# Changing a nanobody against hydroxymyristoyl-ACP dehydratase

The target was hydroxymyristoyl-ACP dehydratase from Actinomycetes.

Target sequence: MIIDRIVDVESGEYAVALVNVPNTLAVFDTHFPRFPVLPGVLLLDGMGAVARLVARQPLRRQQSIHGARFRHYVRPGDQIRITVHATEVAADAFACRAVAEVTGRKVATVRRLRFELEELR

Starting nanobody, numbered sequentially rather than by an antibody scheme: QVQLVESGGGLVQAGGSLRLSCAASGRISSDSFMGWFRQAPGKEREFVAVVDVGDGSLDYAHSVKGRFTISRDNAKNTVYLQMNSLKPEDTAVYYCAVLEFSVKPPAEDYWGQGTQVTVSS

Folding the sequences together gives this model.
């Protein structure tokens, strides 16, 4: 998922970003033809993209996901507002929690997204 | 507003046990998690264990899984951390926390004052 707009960023603390769900995503042809919905894995990828805005250092690609809840489906044409708050900022790791909402409704929450940091130069 | 008071810390020999308590005053949102973080001297604060206030699900840091047990008494608005098979590496100040899935940055997190746990070899 691509971030369409960065609303606010406080490095090491939080980020808020907007992600549009295009009607033209090919995944909607198969997930599901009569009721297109965004797969949860794409929403989690979007949360990870916003988390990278918060981190003070580059994060390794792989993320660990804990306590994910998909509370409501997300449809083509929705705009997702993702809020990420840092919870653990350490020399070798970064962890945060994330909330996604559509029109003021929480559609997903993740208690802990964890990343290892890339080495500093 | 939520106020958190920890108790039950102390000095214990390696292999021993302690039970931490955290009493919360005020209303805790069902859209939050409550639990324990710890900070050793010269280190960053790290995740230990949490319970989801909404559905009661539990999670643990890998380093404490199988040794520590978090539980909650909803009637008393209190969480407990039973710490067994303690190691010198568990020496830290243990903080109780209530963290909400907030869409308002910055998040209004609630933290206790901390209780010292010291594990001697």
């Amino acid at each position: 998922m691509i971030i369409d707009r960065i609303v606010d960023v406080e490095s090491g603390e939080y980020a808020v970003a907007l992600v549009n769900v295009p009607n033209t995503l090919a995944v909607f042809d198969t997930h599901f033809p009569r009721f297109p919905v965004l797969p949860g894995v794409l929403l989690l990828d979007g949360m990870g993209a916003v988390a990278r805005l918060v981190a003070r250092q580059p994060l390794r690609r792989q993320q660990s996901i804990h306590g994910a809840r998909f509370r409501h489906y997300v449809r083509p044409g929705d705009q997702i507002r993702i809020t990420v708050h840092a919870t653990e900022v350490a020399a070798d790791a970064f962890a945060c929690r994330a909330v996604a909402e559509v029109t003021g409704r929480k559609v997903a929450t993740v208690r802990r997204l964890r990343f290892e940091l890339e080495e500093l130069r | 507003q939520v106020q958190l008071v920890e108790s039950g810390g102390g000095l214990v020999q390696a292999g021993g046990s302690l039970r931490l308590s955290c009493a919360a005053s005020g209303r805790i949102s069902s859209d939050s998690f409550m639990g324990w973080f710890r900070q050793a001297p010269g280190k960053e604060r790290e995740f230990v264990a949490v319970v989801d206030v909404g559905d009661g699900s539990l999670d643990y840091a890998h380093s404490v899984k199988g040794r520590f047990t978090i539980s909650r008494d909803n009637a008393k608005n209190t969480v407990y951390l039973q710490m067994n098979s303690l190691k010198p590496e568990d020496t830290a100040v243990y903080y109780c926390a209530v963290l909400e899935f907030s869409v308002k940055p910055p998040a209004e997190d609630y933290w206790g004052q901390g209780t010292q746990v010291t594990v001697s070899s």

Every structure and outcome here was computed, with nothing measured in a lab.

## 1. F101Y

With F101Y, the binder was expected to bind far less tightly. In the binder's CDR3 loop, F101 had rested against target V99, T109, V110 and R111 and made a backbone hydrogen bond to K106. Tyrosine added only a hydroxyl, yet no reliable complex emerged, leaving the cause unclear.

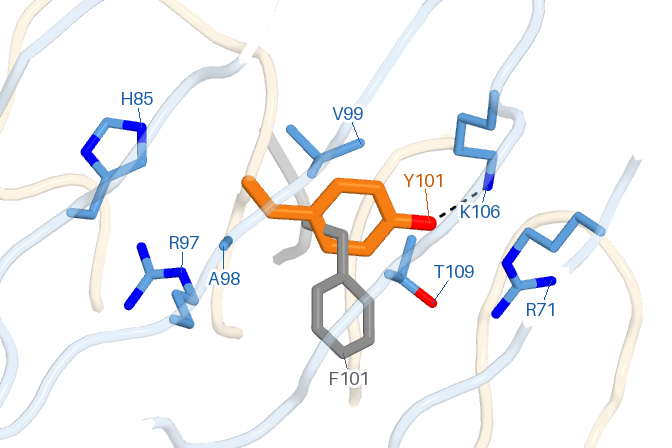
F101Y near target V99, K106 and T109, with the old side chain gray, the new one orange and target residues blue. Here and below, any dashes link polar atoms that lie close in one sampled model; the text goes by what most predictions agree on, which may be fewer bonds.

## 2. K104R

The K104R candidate's predicted interaction lost strength against the parent, still the starting design. This CDR3 lysine had only grazed target H85, and arginine kept the positive charge without finding a lasting partner. The contacts did not explain the loss.

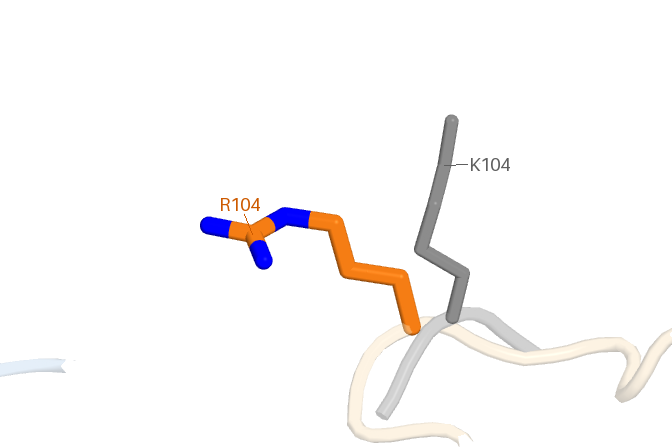
K104R, with no target residue near enough to draw.

## 3. D59E and S102T

With D59E and S102T, the modelled association was far weaker than the parent's. In CDR2, D59 had formed a salt bridge with target R111, while CDR3's S102 had a backbone hydrogen bond to target H85. Each change added just one carbon, but the candidate could not be placed reliably, and neither could be blamed alone.

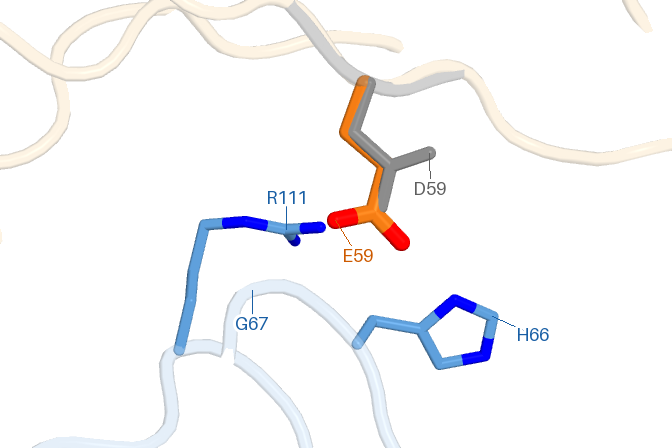
D59E laid onto the parent's pose, near target H66 and R111.

## 4. D59N and V103F

Judged against the parent, the predicted hold with D59N and V103F was far looser. Asparagine removed the charge that had paired with target R111, and phenylalanine added bulk where CDR3's V103 had met target V99 and E101. Either might have hurt, but no dependable complex was available to check.

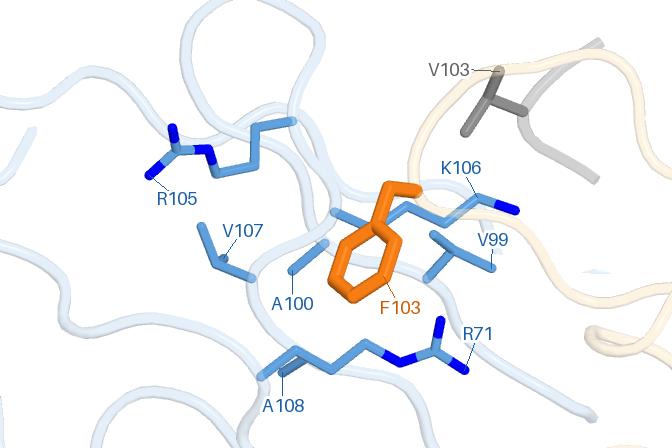
V103F laid onto the parent's pose, near target V99 and K106.

## 5. D55T, F101V and D109P

In brief, the prediction for D55T, F101V and D109P was much worse. The binder gave up the acids that had paired D55 in CDR2 with target R69 and D109 in CDR3 with target R97, along with its ring at 101. Proline may also have strained the loop, though the binding arrangement was too uncertain to tell.

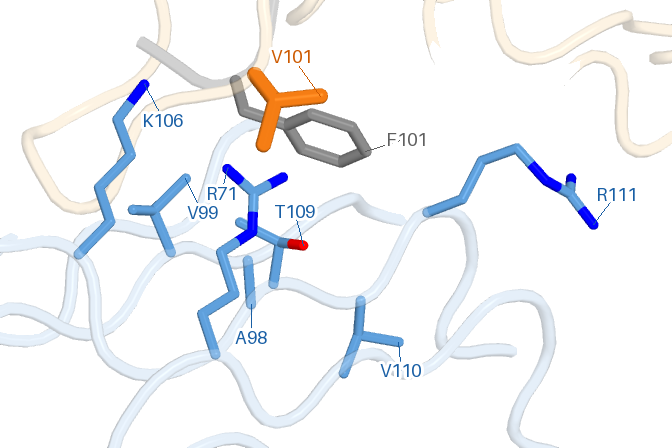
F101V laid onto the parent's pose, near target V99, T109 and R111.

## 6. V103T and K104R

Computed against the parent, V103T with K104R came out positive for binding. Binder T103 kept a backbone hydrogen bond to target R81 and contact with V99 and E101, and also reached K106. Binder R104 had no stable partner. At target H85, binder P105 gained contact, and a backbone hydrogen bond from A107 replaced one from S102.

Since K104R alone had hurt, threonine was the likelier contributor, perhaps because it offered valine's shape with a hydroxyl suited to charged neighbours. Both changes were carried forward.

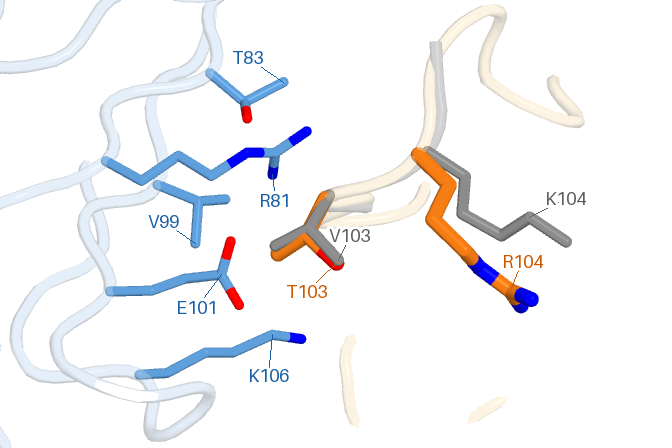
V103T and K104R with target R81, V99, E101 and K106.

## 7. P105V

With P105V, the binder was expected to bind more tightly. Valine lay against target Y14, V16 and H85, as proline had, but the surrounding CDR3 adjusted. Binder S102 and R104 took over from A107 in making backbone hydrogen bonds to target H85, and binder P106 met target Y14. Removing proline's ring plausibly let the loop settle along the target strand. This candidate became the parent.

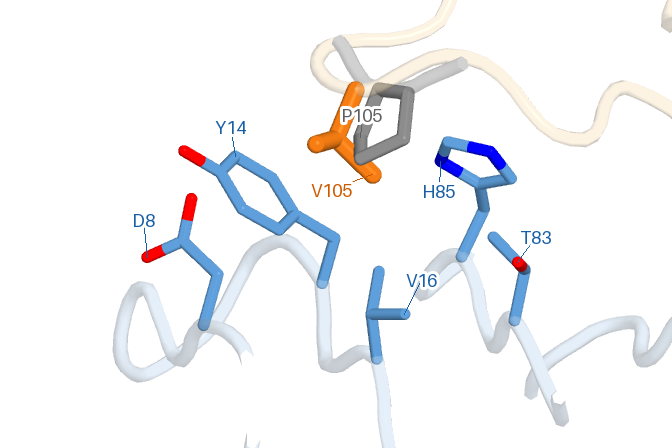
P105V with target Y14, V16 and H85.

## 8. F101Y, S102T and R104Q

With F101Y, S102T and R104Q, the predicted interaction gained strength over the parent. All three CDR3 positions kept their backbone hydrogen bonds. Binder Y101 stayed against target T109 and R111 but left V99, while binder T102, with its extra methyl, added packing against target H85. Elsewhere, binder T103 reached target T83, and target R111 gained a salt bridge from binder D52 while losing packing from V50 and D59.

F101Y and S102T had each appeared in a much poorer candidate, so their effects probably depended on the surrounding loop. All three changes were kept, with none credited separately.

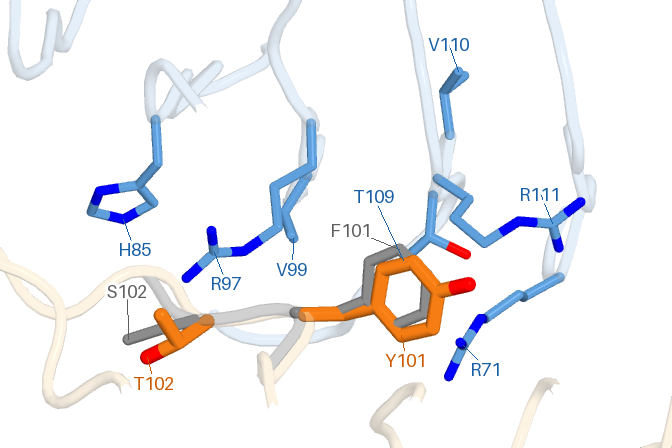
F101Y and S102T with target H85, T109 and R111.

## 9. F33W

In the F33W candidate, the modelled association was weaker than in the parent. In CDR1, F33 had touched target R97 and R111, whose flat charged groups suit an aromatic neighbour. Tryptophan retained only R111, and binder D52 lost its salt bridge to that arginine. The larger ring seemed to shift the interface, and new contacts, including binder F37 with target E88, did not compensate.

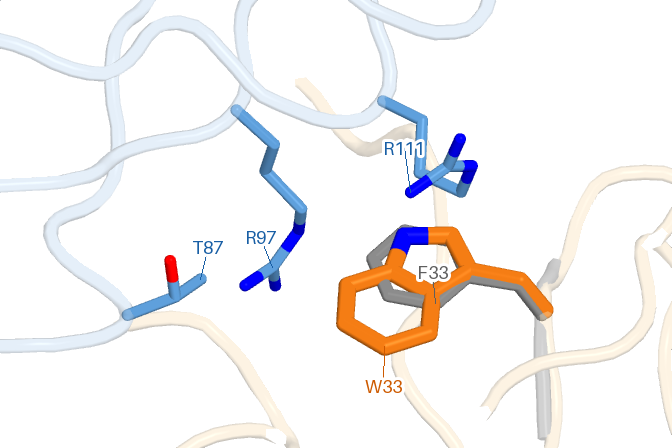
F33W with target T87, R97 and R111.

## 10. Q104S

Judged against the parent, the Q104S candidate's predicted hold was about the same. Serine preserved the backbone hydrogen bond to target H85, which needs no particular side chain, although binder P106 lost touch with target Y14. The parent retained Q104.

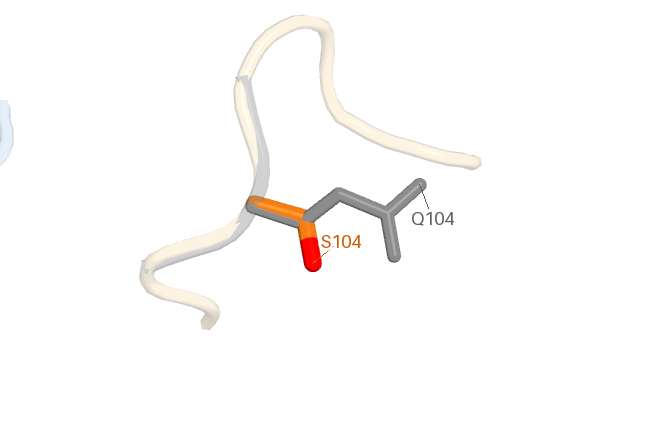
Q104S, with no target residue near enough to draw.

## 11. V50W and A107T

Summed up, the forecast for V50W with A107T was far worse. In CDR2, W50 pressed against target R111, which valine had only brushed. In CDR3, T107 stayed on target H85 and added a hydrogen bond to R97. However, binder D59 lost its salt bridge to target R111, and framework E44 lost contact with target V89. Those losses may have outweighed the additions.

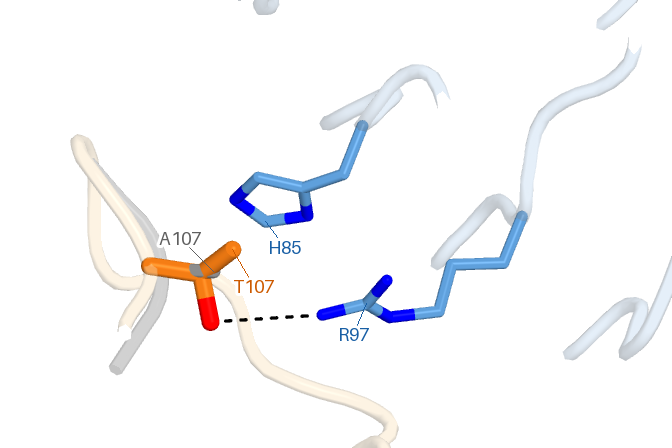
A107T with target H85 and R97.

## 12. D59Y, L99D and A107S

Computed against the parent, D59Y, L99D and A107S were strongly negative for binding. Binder D59 had contacted target H66 and paired with R111, while CDR3's L99 and A107 had leaned on target R97 and H85, respectively. No trustworthy complex resulted, so the lost charge at 59 and the more polar CDR3 remained only possible causes.

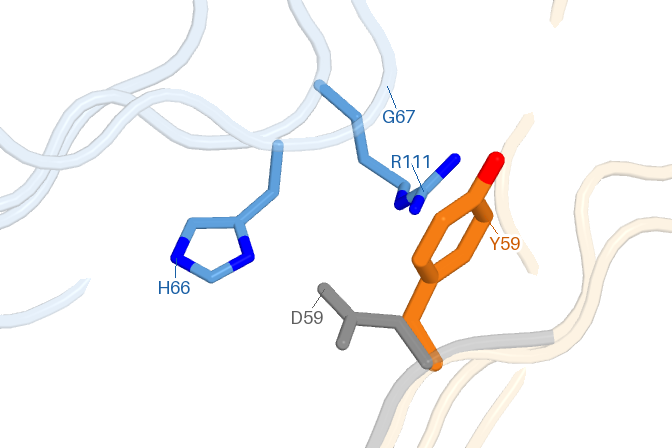
D59Y laid onto the parent's pose, near target H66 and R111.

## 13. T102Y and V105M

With T102Y and V105M, the binder was expected to bind much less tightly. Binder T102 had fitted against target H85, and binder V105 against target Y14 and V16. Replacing these short, branched side chains with longer ones may have crowded the strand surface, but the candidate's position was unresolved.

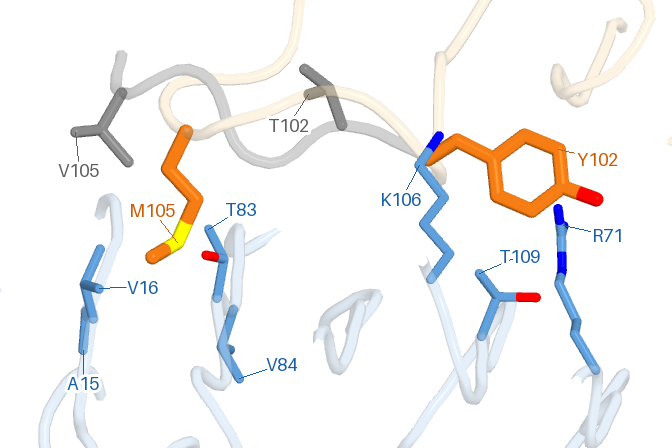
T102Y and V105M laid onto the parent's pose, near target V16, T83 and K106.

## 14. V50P, D59S and Y101L

With V50P, D59S and Y101L, the predicted interaction lost a great deal of strength against the parent. Binder P50 made no lasting contact, and S59 merely skimmed target H66, without the salt bridge to R111. Binder L101 kept tyrosine's partners and added target R97, but neighbouring T102 lost its packing against target H85. The missing salt bridge was a plausible cause, though not an isolated one.

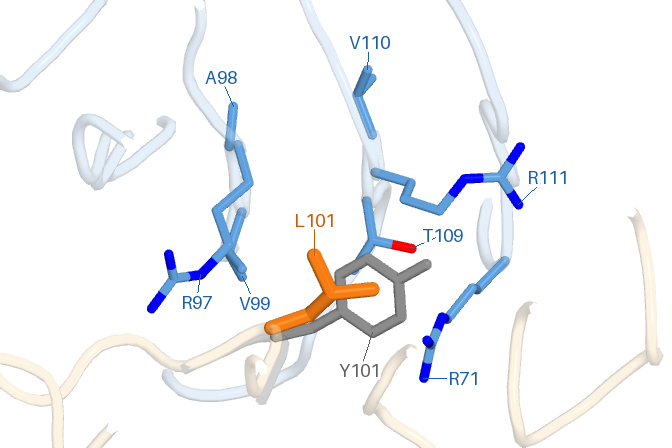
Y101L with target R97, T109 and R111.

## 15. D55H, E100Y and D109M

With D55H, E100Y and D109M, the modelled association was far weaker than the parent's. Binder D55 and D109 had formed salt bridges with target R69 and R97, respectively, and CDR3's E100 had a backbone hydrogen bond to that same R97. No credible complex emerged, perhaps because removing three acids spoiled the charge match with this arginine-rich surface.

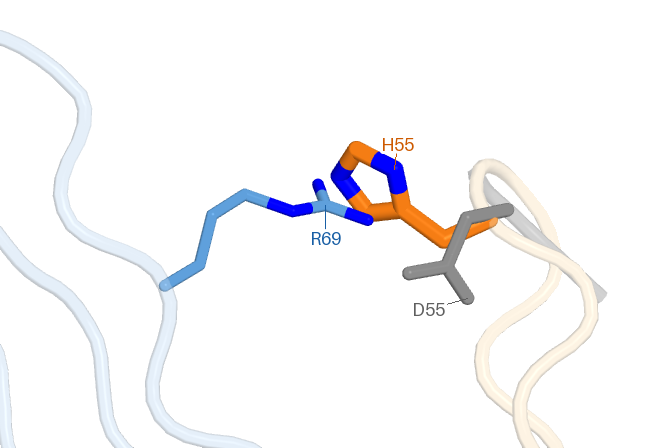
D55H laid onto the parent's pose, near target R69.

## 16. L58T, Y101F and T102S

Judged against the parent, the predicted hold with L58T, Y101F and T102S was looser. Position 58 in CDR2 hardly reached target R111 before or after. Binder F101 regained target V99 and V110, but binder S102 kept only its backbone hydrogen bond to target H85. Binder D52 lost its salt bridge to target R111, and binder T103 left target T83. This suggested that the Y101 and T102 pair was useful, although L58T clouded the comparison.

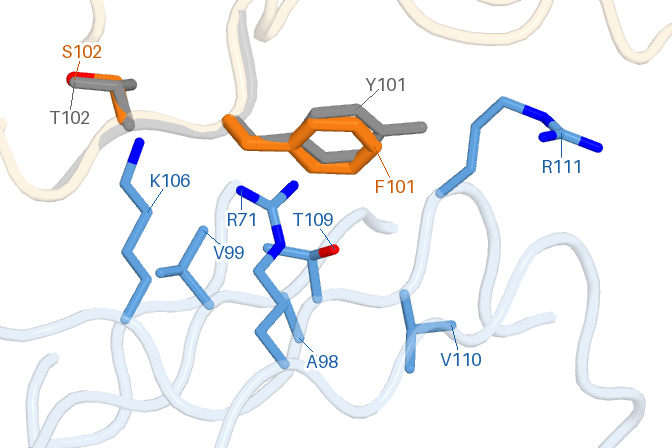
Y101F and T102S with target V99, T109, V110 and R111.

## What this target wants from a binder

The best design was candidate 8, carrying F101Y, S102T, V103T, K104Q and P105V. It was predicted to bind far better than the start, in a confidently modelled complex.

Final sequence: QVQLVESGGGLVQAGGSLRLSCAASGRISSDSFMGWFRQAPGKEREFVAVVDVGDGSLDYAHSVKGRFTISRDNAKNTVYLQMNSLKPEDTAVYYCAVLEYTTQVPAEDYWGQGTQVTVSS

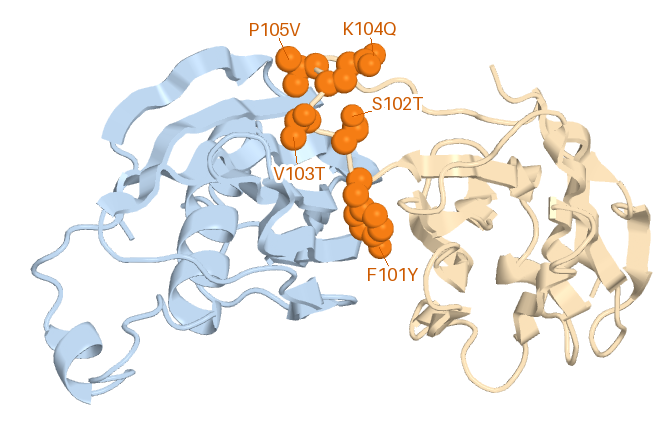
The final complex, with the target pale blue, the binder pale orange and side chains that differ from the start as orange spheres.

The predictions favored acidic binder residues facing the target's basic ones: D31 with R71 and K106, D52 and D59 with R111, D55 with R69, and D109 with R97. Every candidate that altered binder D55, D59 or D109 fared much worse, though always alongside other changes. Phenylalanine suited binder position 33, while framework E44 and F47 supplied contacts around target E88 to A90.

In CDR3, the predictions favored a backbone able to hydrogen-bond to the target's strands. The preferred loop had compact threonines at 102 and 103, valine at 105 against target Y14 and V16, and tyrosine at 101, which had been harmful alone in the starting loop. Position 104 accepted glutamine or serine.

They argued against removing interface acids and against tryptophan at binder position 33. From combined changes only, they also discouraged bulky side chains at 50, 102, 103 and 105.